# Nanobody recognition of a Streptomyces DUF5133 protein

The target is a DUF5133 domain-containing protein from an unclassified Streptomyces, possibly just one domain of it.

Target sequence: MITPPPQTLRALLARYAEACVRMLEADTAARRRVVQDTAYTLCVATGTCDIKDALAEADRLLAEGRSDASVRRPGAGRDQAGQTLVA

Starting nanobody: QVQLQESGGGLVQAGGSLRLSCAASGQTSSTVAMGWFRQAPGKEREFVALIFLTIDLTYYADSVQGRFTISRDNAETTVYLQMNSLKPEDTAVYYCAAVAWRTRGALTPFDYWGQGTQVTVSS

The site is mainly helical, combining nonpolar target residues such as Leu13, Val21, Leu24 and Leu55 with charged ones such as Asp27, Arg32 and Lys52. Numbering runs sequentially along each chain, without an antibody scheme. All structures and binding outcomes here are computed, and none has been measured. Each candidate is compared with its parent, the best design so far.

## Leucine 57 to valine, tyrosine 59 to threonine, proline 109 to lysine

The predicted verdict on this trio is a large loss. In the parent, Leu57 and Tyr59 of CDR2 rest on target Leu13 and Ala17, while Pro109 of CDR3 meets target Met23, Arg32, Val35 and Gln36. The candidate cannot be placed reliably on the target, so its contacts offer no explanation.

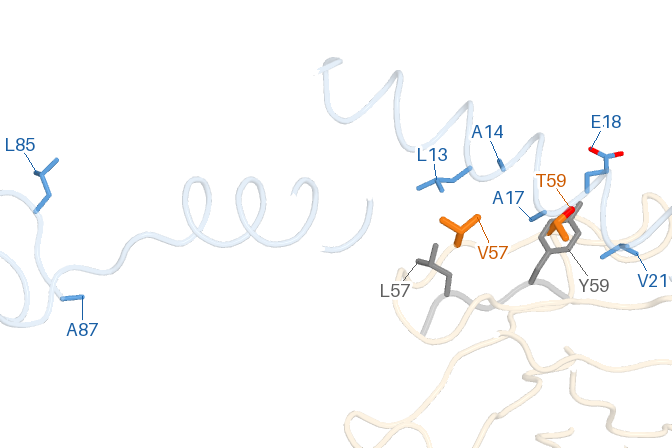
Binder edits at 57 and 59 near target Leu13 and Ala17, with old side chains gray, new ones orange and target residues blue. Only one of the repeated predictions is pictured each time, with dashes for its possible hydrogen bonds; the text follows the consensus of the predictions, so the two can differ.

## Aspartate 111 to serine

Predicted affinity rises. The CDR3 aspartate touches target Leu24 but lies near Asp27, another negative charge. Serine hydrogen-bonds to that target aspartate, probably relieving repulsion. This candidate becomes the parent.

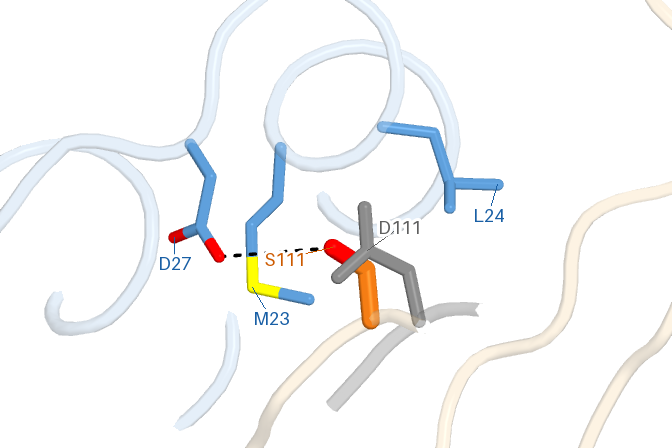
Aspartate 111 to serine beside target Met23, Leu24 and Asp27.

## Leucine 50 to isoleucine

Carrying isoleucine, the binder is expected to match its parent. The CDR2 leucine grazes target Ala17, Cys20, Val21 and Leu24, whereas its isomer settles against Val21. Either seems to suit this nonpolar patch, and leucine stays.

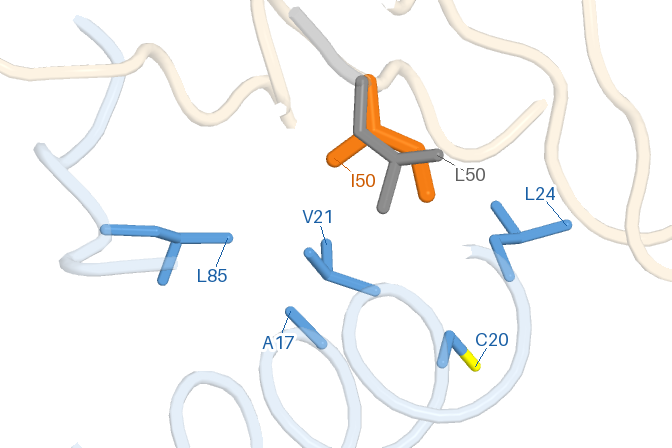
Leucine 50 to isoleucine near target Ala17, Val21 and Leu24.

## Isoleucine 55 to tryptophan

With tryptophan here, modelled engagement is impaired. The ring keeps this CDR2 position's contacts with target Leu55 and Asp59 and adds Leu13, so lost contact does not explain the result. Isoleucine remains.

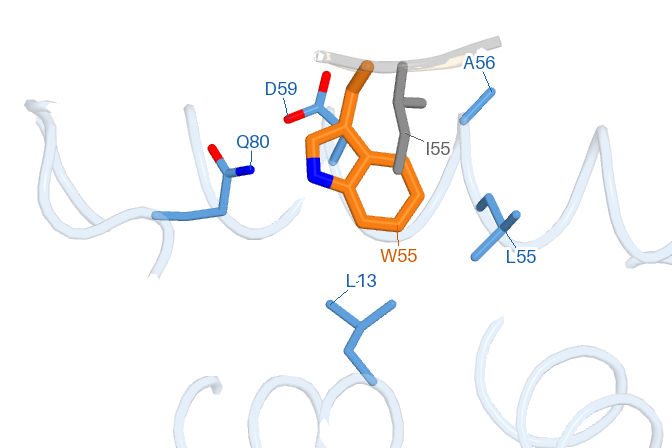
Isoleucine 55 to tryptophan near target Leu13, Leu55 and Asp59.

## Alanine 98 to methionine

This CDR3 edit is predicted to hinder binding and is dropped. Both side chains only brush target Leu24, leaving the cause unclear.

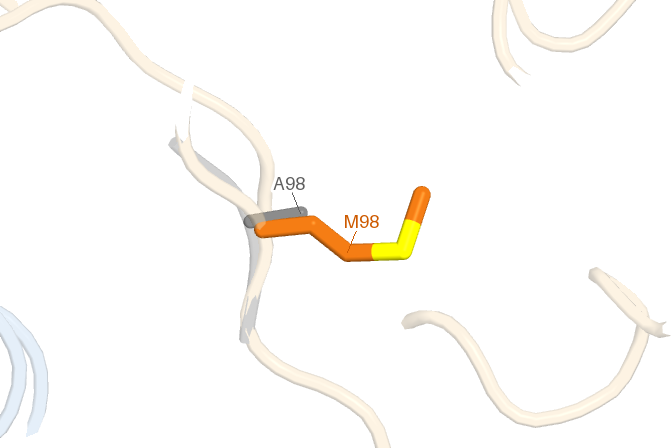
Alanine 98 to methionine, with no target residue close enough to show.

## Serine 111 to asparagine

In a word, the prediction is neutral. Asparagine gives up the hydrogen bond to target Asp27, instead bonding to the Met23 backbone and touching Met23 and Leu24. Serine stays, although its particular bond appears replaceable.

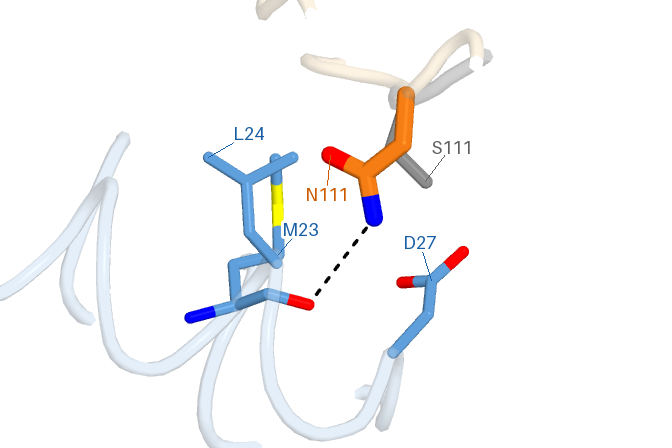
Serine 111 to asparagine beside target Met23, Leu24 and Asp27.

## Tryptophan 101 to arginine

The computed verdict is a large loss. The CDR3 tryptophan hydrogen-bonds to target Tyr16 and nestles against Val35, Gln36, Ala39 and Ile51. Arginine forms a salt bridge with target Asp50 instead, the binder shifts, and its Leu107 and Pro109 lose their contacts with target Gln36. An ion pair apparently cannot replace the ring in this largely nonpolar setting, and tryptophan is retained.

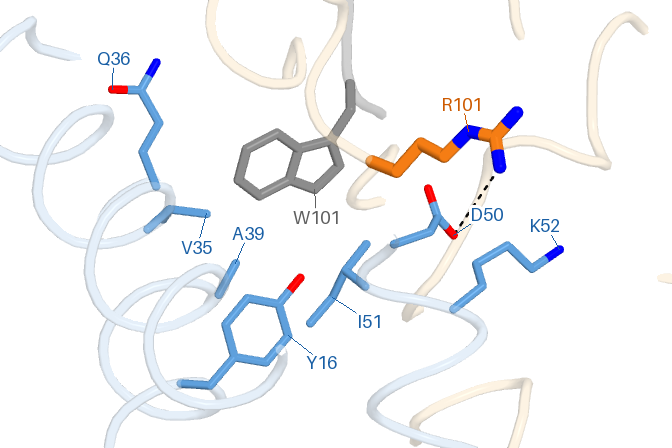
Tryptophan 101 to arginine among target Tyr16, Val35, Asp50 and Ile51.

## Threonine 54 to isoleucine

Modelled affinity goes up. The CDR2 threonine hardly reaches target Lys52 and Leu55, while isoleucine lies against both and Ala56. Binder Val32 also moves its contact from target Lys52 to Leu55. A larger, nonpolar side chain plausibly covers this helix better, and the edit is carried forward.

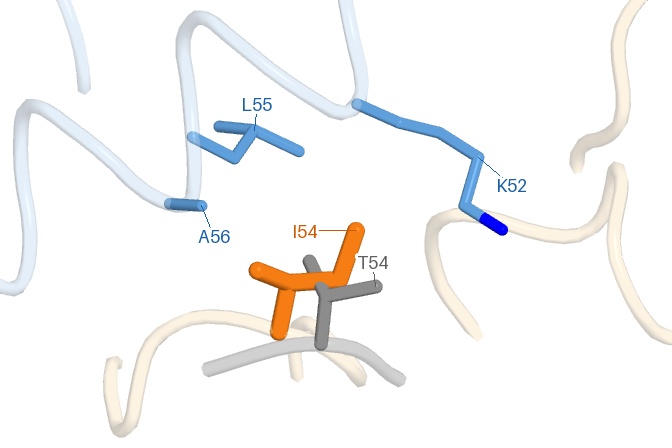
Threonine 54 to isoleucine against target Lys52, Leu55 and Ala56.

## Valine 32 to serine, phenylalanine 52 to leucine, threonine 108 to glutamate

Together, these edits give a stronger predicted interaction. In CDR1, Ser32 trades valine's contact with target Leu55 for one with Ile51 and a hydrogen bond to Tyr16. In CDR2, Leu52 keeps target Tyr16 and Ala17 and adds Leu13.

In CDR3, threonine only skims target Gln36, whereas Glu108 forms a salt bridge with target Arg32, which also gains a hydrogen bond to the binder's Pro109 backbone. Credit cannot be divided, and all three edits enter the parent.

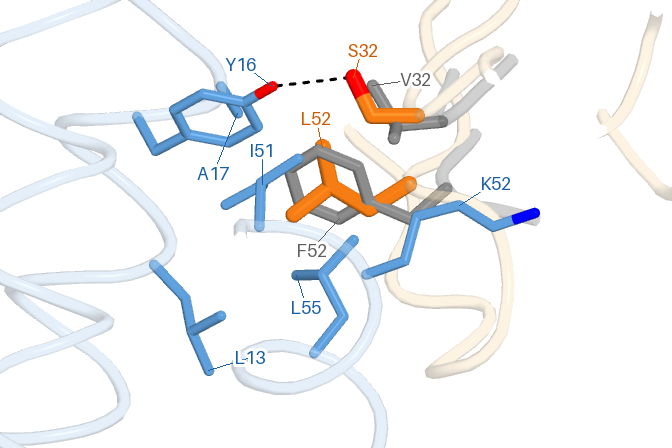
Valine 32 to serine and phenylalanine 52 to leucine near target Leu13, Tyr16 and Ile51.

## Proline 109 to glutamine

With glutamine, engagement is likely preserved. Of proline's target partners, Met23, Arg32, Val35 and Gln36, only Val35 remains, but the amide hydrogen-bonds to target Tyr16. The new bond may offset the lost packing. Proline stays.

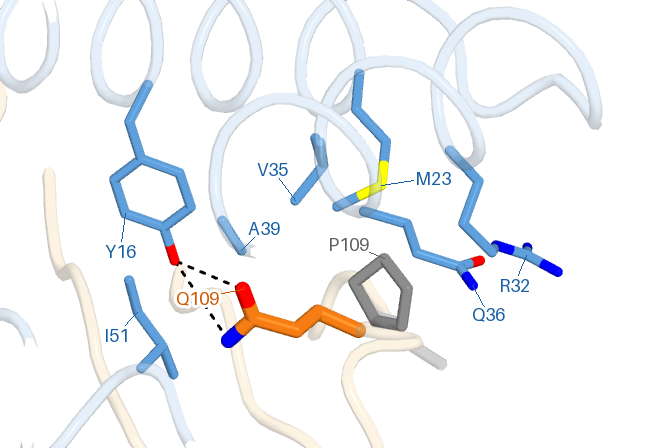
Proline 109 to glutamine near target Tyr16, Arg32 and Val35.

## Threonine 58 to aspartate, phenylalanine 110 to tryptophan, serine 111 to glycine

This combination is computed to be binding-neutral and is not adopted. In CDR2, Asp58 keeps hydrogen bonds to the target backbone at Gly82 and Gln83 but loses those at Ala81. Position 110 remains peripheral. The binder's bond to target Asp27 and its salt bridge to Arg32 both disappear, suggesting that neither is indispensable.

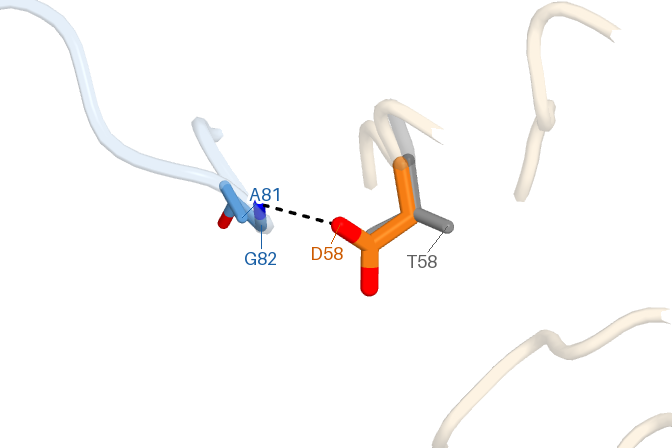
Threonine 58 to aspartate beside target Ala81 and Gly82.

## Serine 29 to glutamate, leucine 53 to phenylalanine, phenylalanine 110 to isoleucine

The prediction, in short, is no change, and the parent stands. Position 29 in CDR1 bonds to target Lys52 through its backbone, which either residue can supply. Positions 53 and 110 still only graze target Leu55 and Met23, respectively.

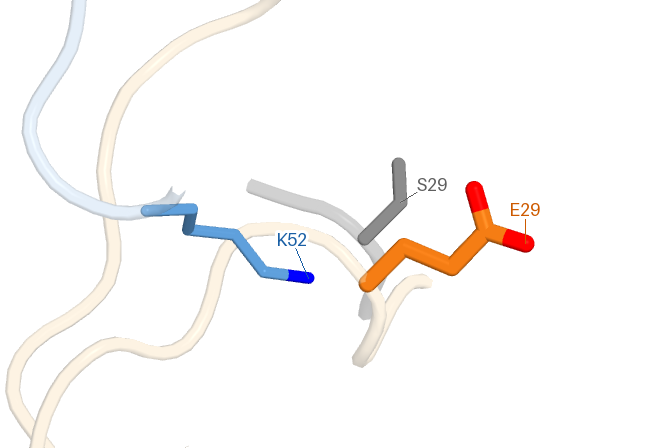
Serine 29 to glutamate beside target Lys52.

## Valine 99 to leucine

The modelled verdict is neutral. This CDR3 position keeps target Cys20 and Met23 and exchanges Leu24 for Val35, while the binder's salt bridge and hydrogen bond to target Arg32 lapse. Either aliphatic residue seems adequate, and valine remains.

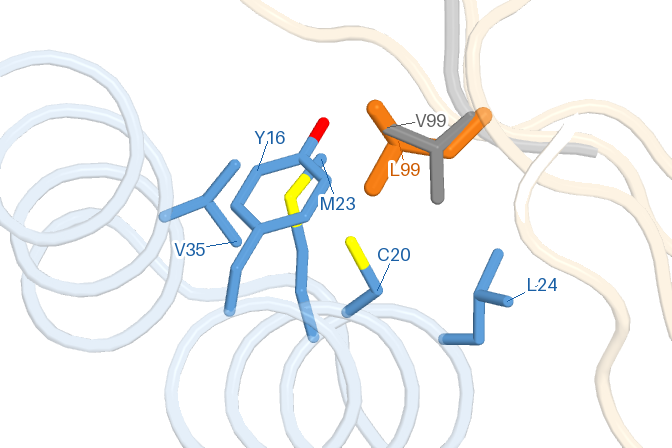
Valine 99 to leucine among target Cys20, Met23, Leu24 and Val35.

## Alanine 33 to leucine, leucine 57 to tryptophan, serine 111 to arginine

Predicted affinity falls sharply, and the set is discarded. Leu33 in CDR1 firms up a marginal contact with target Cys20, Trp57 spreads from target Leu13 to Ala14 and Ala17, and Arg111 forms a salt bridge with target Asp27. Meanwhile, binder Phe47, Leu50 and Leu52 lose target Leu85, Val21 and Leu13, respectively. Added bulk may disturb the neighboring fit, though no single edit can be blamed.

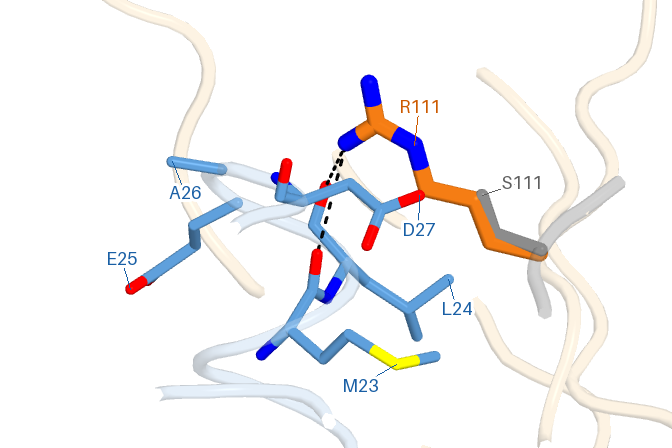
Serine 111 to arginine near target Met23, Leu24 and Asp27.

## Leucine 53 to valine

Carrying valine, the binder is predicted to equal its parent. Neither residue makes much contact with target Leu55, consistent with a minor role for this CDR2 position. Leucine is kept.

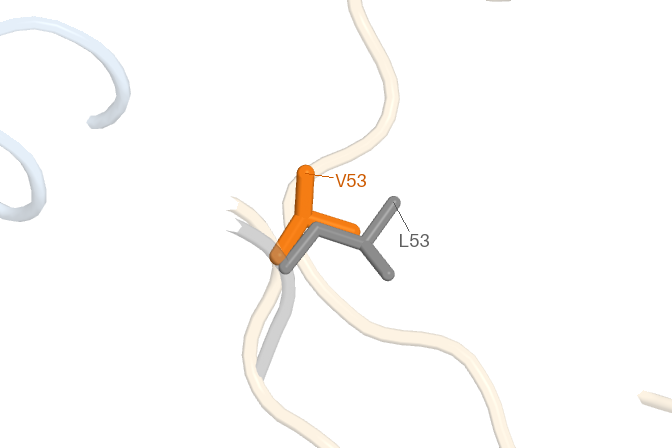
Leucine 53 to valine, with no target residue close enough to show.

## Proline 109 to tryptophan

With tryptophan here, engagement is expected to hold steady. The ring extends to target Tyr16, Ala39 and Ile51, and the backbone still bonds to Arg32. However, binder Ser29, Phe47 and Tyr59 lose target Lys52, Leu85 and Gln83, respectively, perhaps cancelling any benefit. Proline remains.

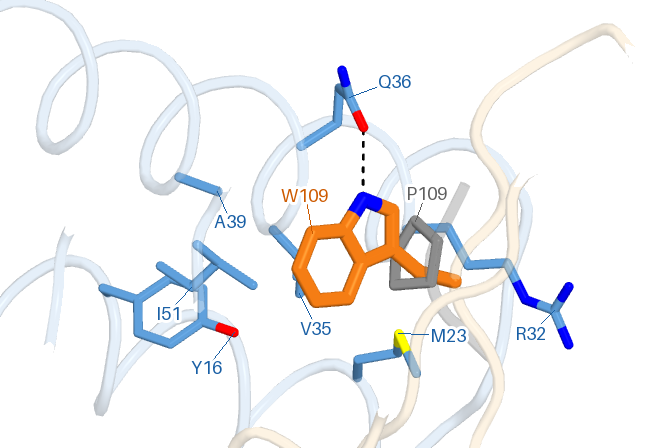
Proline 109 to tryptophan among target Tyr16, Val35, Ala39 and Ile51.

## Alanine 106 to phenylalanine

This edit is binding-neutral in the model. Neither side chain at this CDR3 position makes lasting contact with the target, and alanine stays.

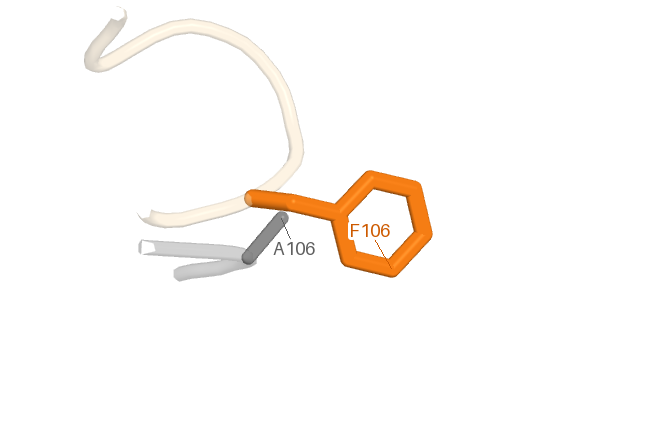
Alanine 106 to phenylalanine, with no target residue close enough to show.

## Phenylalanine 110 to tyrosine

In a word, the computed effect is neutral. Both rings only skirt target Met23 and Arg32, so the added hydroxyl appears to contribute little. Phenylalanine is retained.

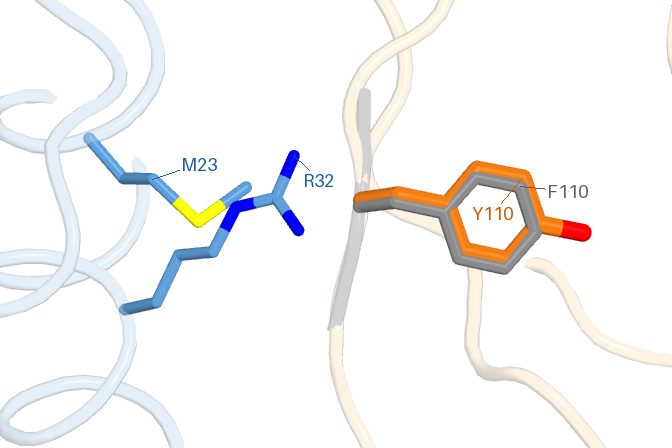
Phenylalanine 110 to tyrosine near target Met23 and Arg32.

## The resulting design

The best design carries Ser32, Leu52, Ile54, Glu108 and Ser111. It is predicted to bind far better than the starting nanobody, with a confidently modelled interface.

Final sequence: QVQLQESGGGLVQAGGSLRLSCAASGQTSSTSAMGWFRQAPGKEREFVALILLIIDLTYYADSVQGRFTISRDNAETTVYLQMNSLKPEDTAVYYCAAVAWRTRGALEPFSYWGQGTQVTVSS

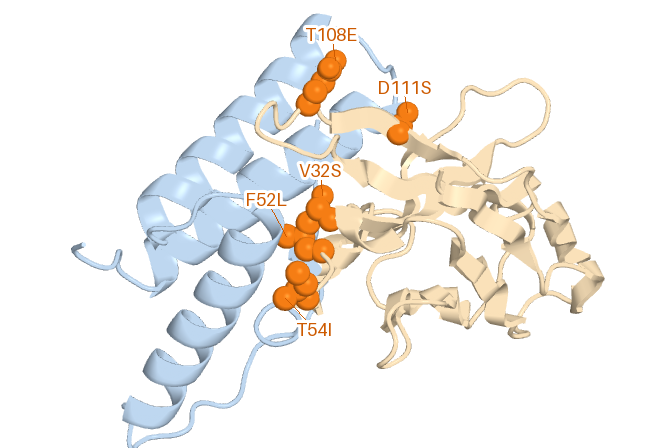
The whole complex, with the target pale blue, the binder pale orange and side chains that differ from the start as orange spheres.

## What this target wants

The predictions favor a nonpolar core: binder Trp101 against target Tyr16, Val35 and Ile51, an aliphatic residue at binder 99, and isoleucines at binder 54 and 55. Binder Phe37, Phe47 and Trp113 cover target Val21 and Leu24, while binder Thr58 and Tyr60 pair with the target backbone around Gln83.

At the polar margin, they favor an uncharged residue at binder 111, beside target Asp27. Binder Ser32, Leu52 and Glu108 are supported only as a set, and binder positions 53, 106, 109 and 110 tolerate some variation.

They argue against binder Asp111, Arg101, Trp55 and Met98, and against both tested combinations that replace binder Leu57. Extra contacts or a new salt bridge do not by themselves improve predicted binding, and appear most useful when the surrounding fit survives.